Nanobody mutations against a RiboL-PSP-HEPN domain protein

The target is a RiboL-PSP-HEPN domain-containing protein from Rhodobacterales, and the sequence used may represent one domain of it. Its binding site combines helical surfaces with neighbouring strands and loops. All structures and binding effects described here come from computation, and none has been measured.

Target sequence: MSLIWLLWPSDLSFIDNPEAWAALVGAFVVWHFTEFKLSEELGSSQVSQNDVRVARELVELHAGQLRGLLKDADLWALINSDRYTEVHSLLNRWKRGTFMFHNKTLNTDLNAFMKQLDALSSKISQDTVPEMVGGQWRTGYKPVSIVSQQEYHRLMSESKSANAIAGNTWVLLDQIVEKIRTKIPEVWDQPVD

Starting nanobody: DVQLVESGGGVVQPGGSLRLSCVASGYTSDTNLDGWYRQAPGKEREKVAHINRRGYTNYADSAKGRFTISRDESKNTVYLQMNSLRPEDTAAYYCRAFNWKYFREYWGQGTLVTVSS

The predicted pose of the binder on its target:
Amino acid sequence: MSLIWLLWPSDLSFIDNPEAWAALVGAFVVWHFTEFKLSEELGSSQVSQNDVRVARELVELHAGQLRGLLKDADLWALINSDRYTEVHSLLNRWKRGTFMFHNKTLNTDLNAFMKQLDALSSKISQDTVPEMVGGQWRTGYKPVSIVSQQEYHRLMSESKSANAIAGNTWVLLDQIVEKIRTKIPEVWDQPVD
Amino acid sequence: DVQLVESGGGVVQPGGSLRLSCVASGYTSDTNLDGWYRQAPGKEREKVAHINRRGYTNYADSAKGRFTISRDESKNTVYLQMNSLRPEDTAAYYCRAFNWKYFREYWGQGTLVTVSS
Repeated sequence: MSLIWLLWPSDLSFIDNPEAWAALVGAFVVWHFTEFKLSEELGSSQVSQNDVRVARELVELHAGQLRGLLKDADLWALINSDRYTEVHSLLNRWKRGTFMFHNKTLNTDLNAFMKQLDALSSKISQDTVPEMVGGQWRTGYKPVSIVSQQEYHRLMSESKSANAIAGNTWVLLDQIVEKIRTKIPEVWDQPVD
Repeated sequence: DVQLVESGGGVVQPGGSLRLSCVASGYTSDTNLDGWYRQAPGKEREKVAHINRRGYTNYADSAKGRFTISRDESKNTVYLQMNSLRPEDTAAYYCRAFNWKYFREYWGQGTLVTVSS
């Protein structure tokens, strides 16, 4: 006689049951969290045409000018300003929001790299005074005139700090390029037209 | 645009002192008043002193121990205190500002320093 009553909620006992309400709330929370997490993962895995363009530019910088500046150079020496030209342009575009990944995971890594690059550029601009040498602007920590032993050691210490920031910045860029190899392999597949 | 005005030049006897001033206007966050230069007649312009953004100074060998560069950030002004002046210090003195973003220098019109008996 009560079996018909069990098939459908004409019985309000479900509404009055605390365990039933806790289960409904728990299911809603799990469903909502699952939808949020899936949406986040889909957003983080998508690669746009913008992301291909940004990735290609980063790979070129990694192979060229930024390798020279971040990995190979000793910032103690007077460095040609041309090595900073791409850095200043890139930092300006990044600060204006016109150099970014749409992919959230790659953009998080890009921002960490760009913050370190900005810190390096700022440190050099604050610590050194550019000079025209042989028709080219150069800047570095090495003094051009005799200085006290204390000042010489200070300059060496600051240059070692700058080289460390450059090395750390290089590691971040290198890691982004490795992620680009797996996420955006077409960067290396596209022929030059 | 950055504009620089030097002042404080003049005629002084050997062993005398002068204080040069350079006031900047149109100054941007990318620009630093970073040095004093001089040019004697028939010679190339040469660095006398520089000061980085952190306030550390460096001097040409000819200026060490006699000249002092300093900066007052609140007045956008850089100074050159010149002591124990010699006839060979006779030159037009120029301050320099440098824009790090564009690697571009700016010069004032200069102030003449003459050291003679």

Numbering runs sequentially along each chain, without an antibody scheme. In the starting model, the nanobody's CDR3 lies against target Tyr84, His88, Pro130 and Trp137, while CDR2 meets target Gln126, Asp127, Val129, Ser145 and Arg154. Each design is made from, and compared with, the working design, meaning the best so far.

1. Phe98→Leu in CDR3 is predicted to be tolerated, with essentially no change in rank. Leucine rests against target Pro130 and Trp137 as phenylalanine does, suggesting that an aliphatic side chain can stand in for the ring. Binder Arg54 loses its packing against target Asp127. The starting nanobody remains the working design.

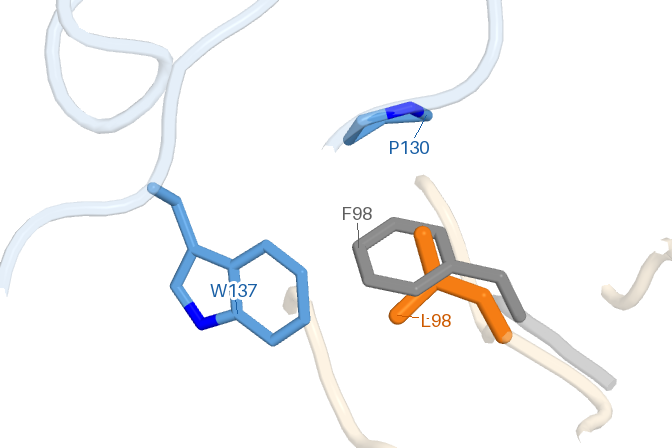
Phe98→Leu beside target Pro130 and Trp137, with the old side chain gray, the new one orange and target residues blue. Each close-up shows one of several predicted models, with close polar atoms joined by dashes; only those that persist from model to model count as bonds in the text.

2. Phe98→Asn ranks far lower and is dropped. No reliable binding arrangement emerges, so the new contacts are unknown. A small polar amide is probably a poor partner for the nonpolar rings of target Pro130 and Trp137.

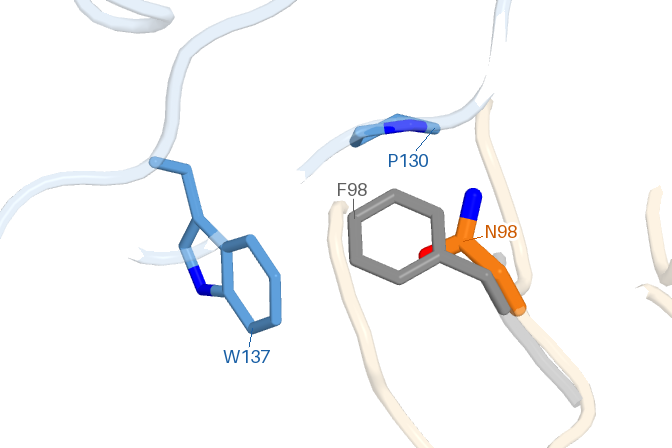
Phe98→Asn overlaid on the earlier pose, with target Pro130 and Trp137.

3. With Trp100→Thr/Lys101→His in CDR3, the modelled interaction gets weaker. Tryptophan spans target Tyr84, His88, Ile124, Ser125, Pro130 and Thr139, whereas threonine offers only a hydrogen bond to Ser125. Binder His101 keeps the backbone hydrogen bond to target His88, packs against it and bonds to target Asn92; binder His50 also gains a bond to target Glu131. Lost packing plausibly outweighs these gains, although the mutations are not separated. Neither is kept.

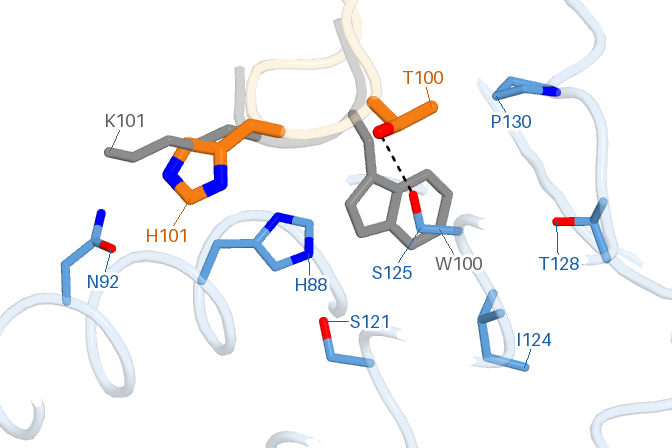
Trp100→Thr/Lys101→His among target residues including His88, Asn92, Ser125 and Pro130.

4. Glu105→Tyr in CDR3 is predicted to be severely damaging. Glutamate lies against target Trp137, and the tyrosine variant cannot be placed with confidence. The rigid ring may not fit where the flexible acid does, but the contacts establish no cause. Glu105 stays.

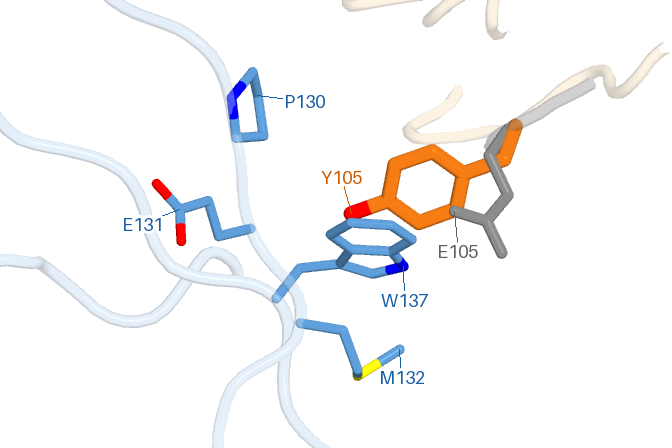
Glu105→Tyr superimposed on the earlier pose, near target Pro130, Glu131, Met132 and Trp137.

5. After Phe98→Arg, predicted affinity falls sharply. The model finds no dependable complex. Arginine has ample bulk, but burying its charge against target Pro130 and Trp137 would likely be costly. The working design keeps phenylalanine.

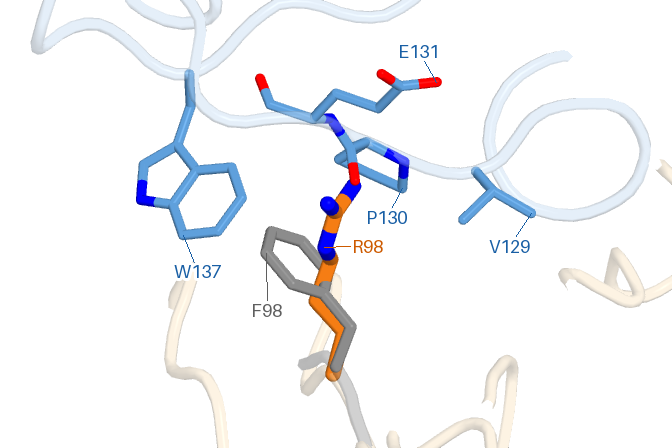
Phe98→Arg placed on the earlier pose, with target Val129, Pro130, Glu131 and Trp137.

6. Phe103→Asp in CDR3 ranks much lower and is set aside. Phenylalanine contacts target Ser81, Tyr84 and Trp137, and its backbone hydrogen-bonds to Trp137. The variant's placement is uncertain. A carboxylate may be unwelcome beside these aromatic residues and the target's acidic Asp82.

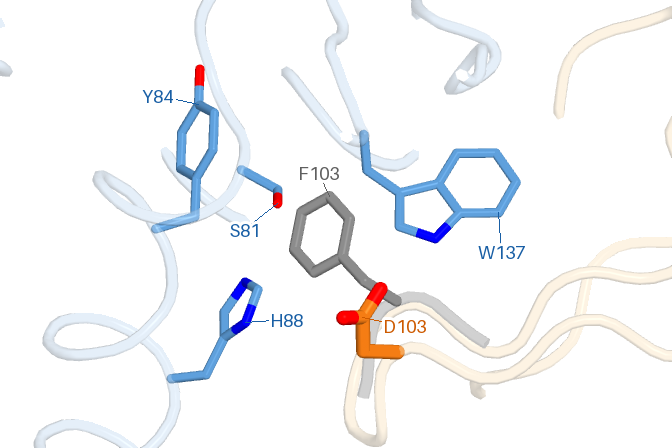
Phe103→Asp overlaid on the earlier pose, with target Ser81, Tyr84, His88 and Trp137.

7. Phe103→Thr is predicted to be advantageous. Threonine gives up the ring's packing against target Ser81 and Tyr84 and the backbone bond to Trp137, but still touches Trp137 and hydrogen-bonds to Asp82 and Thr85. Elsewhere, binder Asn32 bonds to the backbone of target Ser125, and the binder's Trp100 backbone to target Thr85. A neutral hydroxyl, which can donate a hydrogen bond as charged aspartate cannot, seems to suit this partly polar surface. This becomes the working design.

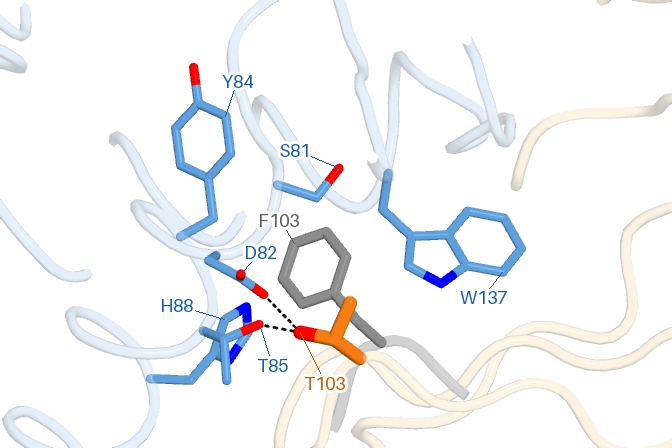
Phe103→Thr among target residues including Ser81, Asp82, Thr85 and Trp137.

8. With Lys101→Tyr, predicted affinity rises. In the working design, lysine only grazes target Thr85 and Asn92; tyrosine packs against target His88 and bonds to it through its backbone. Binder Trp100 gains hydrogen bonds to target His88 and Ser121 but loses the one to Thr85, and the bonds from binder Asn32 and Thr103 to target Ser125 and Asp82, respectively, also disappear. The benefit may reflect a resettled loop as much as the ring itself. Tyr101 is carried forward alongside Thr103.

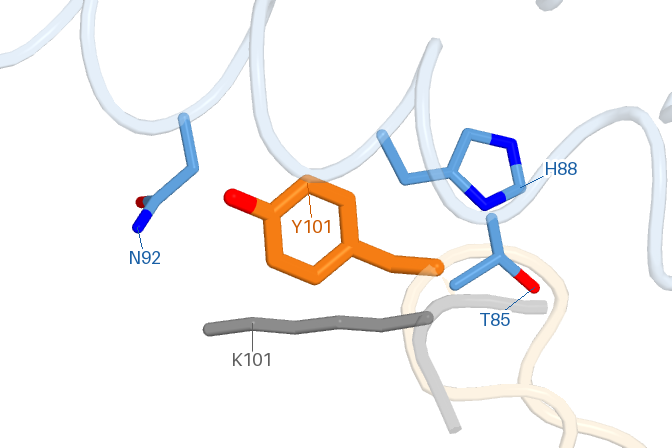
Lys101→Tyr beside target Thr85, His88 and Asn92.

9. Trp100→Phe leaves the modelled interaction about as strong as before. Phenylalanine preserves packing against target Tyr84, Ile124, Ser125, Pro130 and Thr139, while the contacts with His88 and Ser121 go. Binder Tyr101 trades its bond to target His88 for bonds to Thr85 and Ser125, and the binder's Tyr59 backbone bonds to target Ser145. Broad aromatic packing appears to matter more than any particular hydrogen bond here. The working design retains tryptophan.

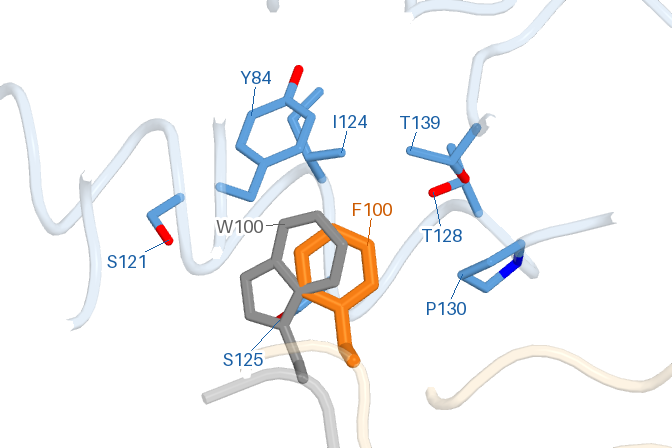
Trp100→Phe among target residues including Tyr84, Ile124, Ser125, Pro130 and Thr139.

10. Arg54→Ile in CDR2 makes the modelled interaction much weaker. Arginine lies along target Gln126 and Asp127, hydrogen-bonding to the first and forming a salt bridge with the second. Isoleucine hardly reaches either, and binder Trp100 also loses hydrogen bonds to target His88 and Ser121. Removing a positive charge near target Lys123 apparently cannot repay these losses, so Arg54 stays.

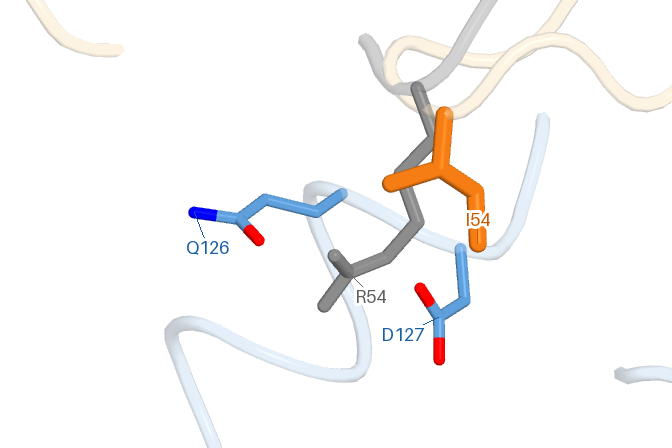
Arg54→Ile next to target Gln126 and Asp127.

11. Phe98→Pro is predicted to be highly damaging and is not kept. No trustworthy complex is obtained. Although nonpolar, proline may be too short to cover target Pro130 and Trp137, and its constrained backbone could distort CDR3.

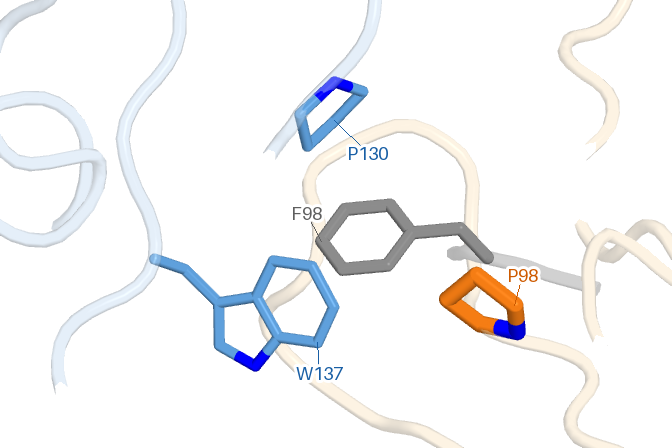
Phe98→Pro with target Pro130 and Trp137.

12. Tyr101→Gly/Tyr102→Gly in CDR3 ranks higher. Position 101 gives up its packing and backbone bond with target His88, while Tyr102 has no persistent target contact to lose. Both glycines merely brush the target. Binder Trp100 loses hydrogen bonds to target His88, but binder Asn32 regains its bond to the target's Ser125 backbone, and framework Tyr37 and Lys47 settle against target Trp137 and Glu131, respectively. Binder Arg54 is also no longer close to target Lys123. A more flexible turn may let the nanobody seat better, though neither mutation can be credited alone. Both enter the working design.

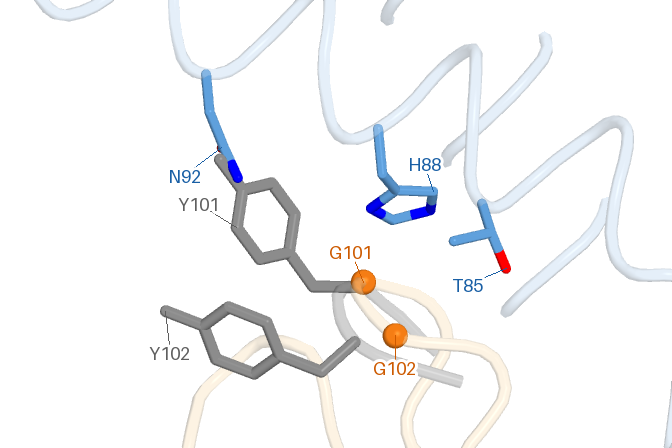
Tyr101→Gly/Tyr102→Gly near target Thr85, His88 and Asn92.

13. Following Tyr59→Trp in CDR2, predicted affinity falls steeply. Tyrosine only skims target Ser145, and tryptophan makes no consistent contact, so local contacts do not explain the drop. Binder Tyr37 loses its packing with target Trp137, while binder Lys47 and His50 lose packing and a hydrogen bond, respectively, with target Glu131. Together with a new bond from binder Asp30 to target Asn92, this suggests a shift in seating. The mutation is discarded.

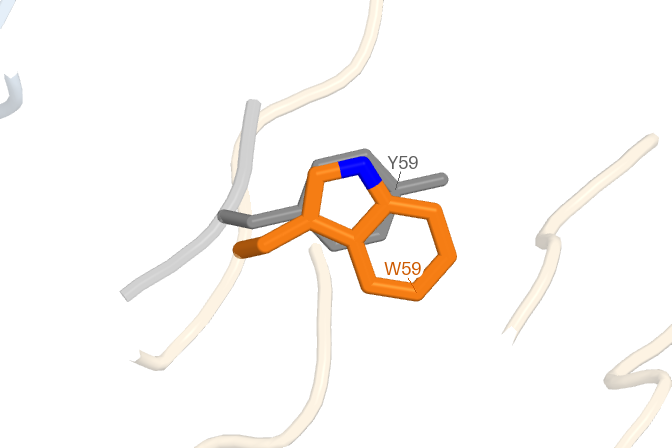
Tyr59→Trp, with no target residue near enough to be drawn.

14. Trp100→Asn ranks far below the working design and is rejected. The variant has no well-defined placement on the target. As with threonine, a small polar side chain probably cannot cover the surface that the ring spans across target Tyr84, Ile124, Pro130 and their neighbours.

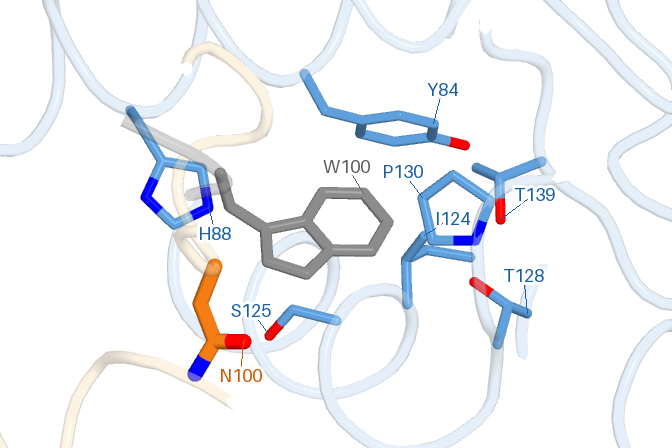
Trp100→Asn superimposed on the earlier pose, among target residues including Tyr84, His88, Ile124 and Pro130.

15. With Tyr56→Phe/Tyr59→Lys in CDR2, the modelled interaction gets far weaker. Phe56 extends the packing from target Arg154 to Glu151 and Leu155, while Lys59, like tyrosine, scarcely meets target Ser145. Binder Asn58 gains a bond to that serine, and binder Thr103 packs against target Trp137. However, binder Tyr37, Lys47 and His50 lose the same contacts as with Tyr59→Trp. The shared pattern points toward position 59, although an effect of Phe56 cannot be excluded. Both tyrosines stay.

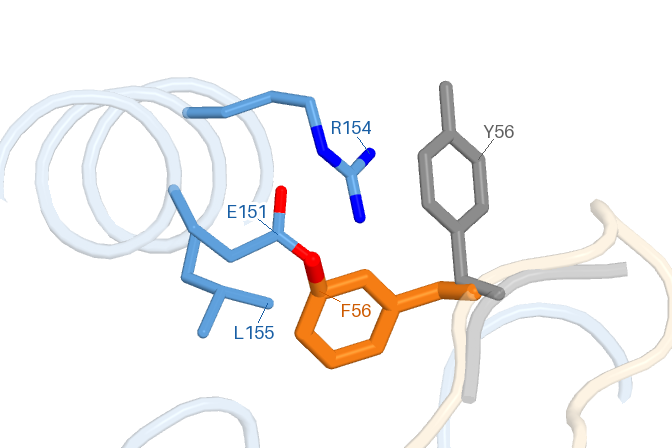
Tyr56→Phe beside target Glu151, Arg154 and Leu155.

16. Phe98→Ser brings a large fall in predicted affinity. In the working design, phenylalanine touches target Ser81 as well as Pro130 and Trp137; the serine variant yields no convincing complex. Serine is presumably too small and polar for this patch, and it is not adopted.

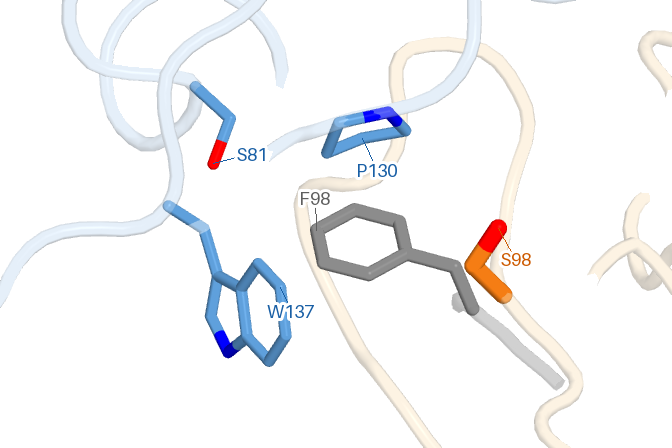
Phe98→Ser placed on the earlier pose, with target Ser81, Pro130 and Trp137.

The best overall is design 12, which carries Lys101→Gly/Tyr102→Gly/Phe103→Thr relative to the start. It ranks far higher than the starting nanobody, and its interface is predicted with confidence.

Final nanobody: DVQLVESGGGVVQPGGSLRLSCVASGYTSDTNLDGWYRQAPGKEREKVAHINRRGYTNYADSAKGRFTISRDESKNTVYLQMNSLRPEDTAAYYCRAFNWGGTREYWGQGTLVTVSS

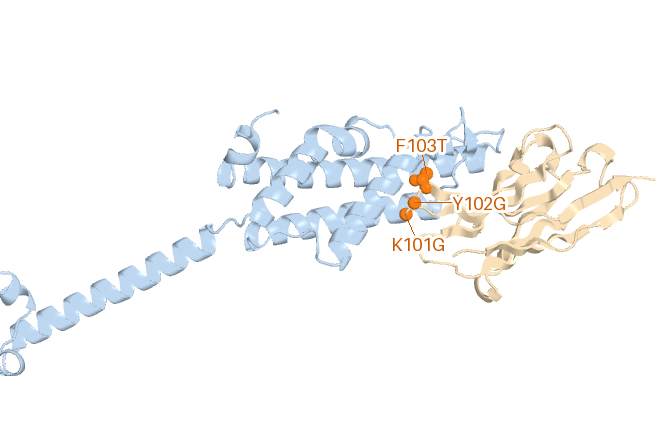
The whole final complex, with the target pale blue, the binder pale orange and the side chains that differ from the start as orange spheres.

Against this target, the predictions favor hydrophobic anchors in CDR3. Binder position 98 suits phenylalanine or leucine against target Pro130 and Trp137, and position 100 suits tryptophan or phenylalanine across target Tyr84, Ile124 and Pro130. Next to these anchors, they favor paired glycines at 101 and 102, and threonine at 103 to hydrogen-bond with target Asp82 and Thr85. They also favor retaining binder Arg54 opposite target Gln126 and Asp127, binder Glu105 beside target Trp137, and binder Tyr59, whose role seems indirect.

The predicted choices to avoid in the binder are polar or charged residues and proline at 98, small polar residues at 100, aspartate at 103, tyrosine at 105, isoleucine at 54, and tryptophan or possibly lysine at 59.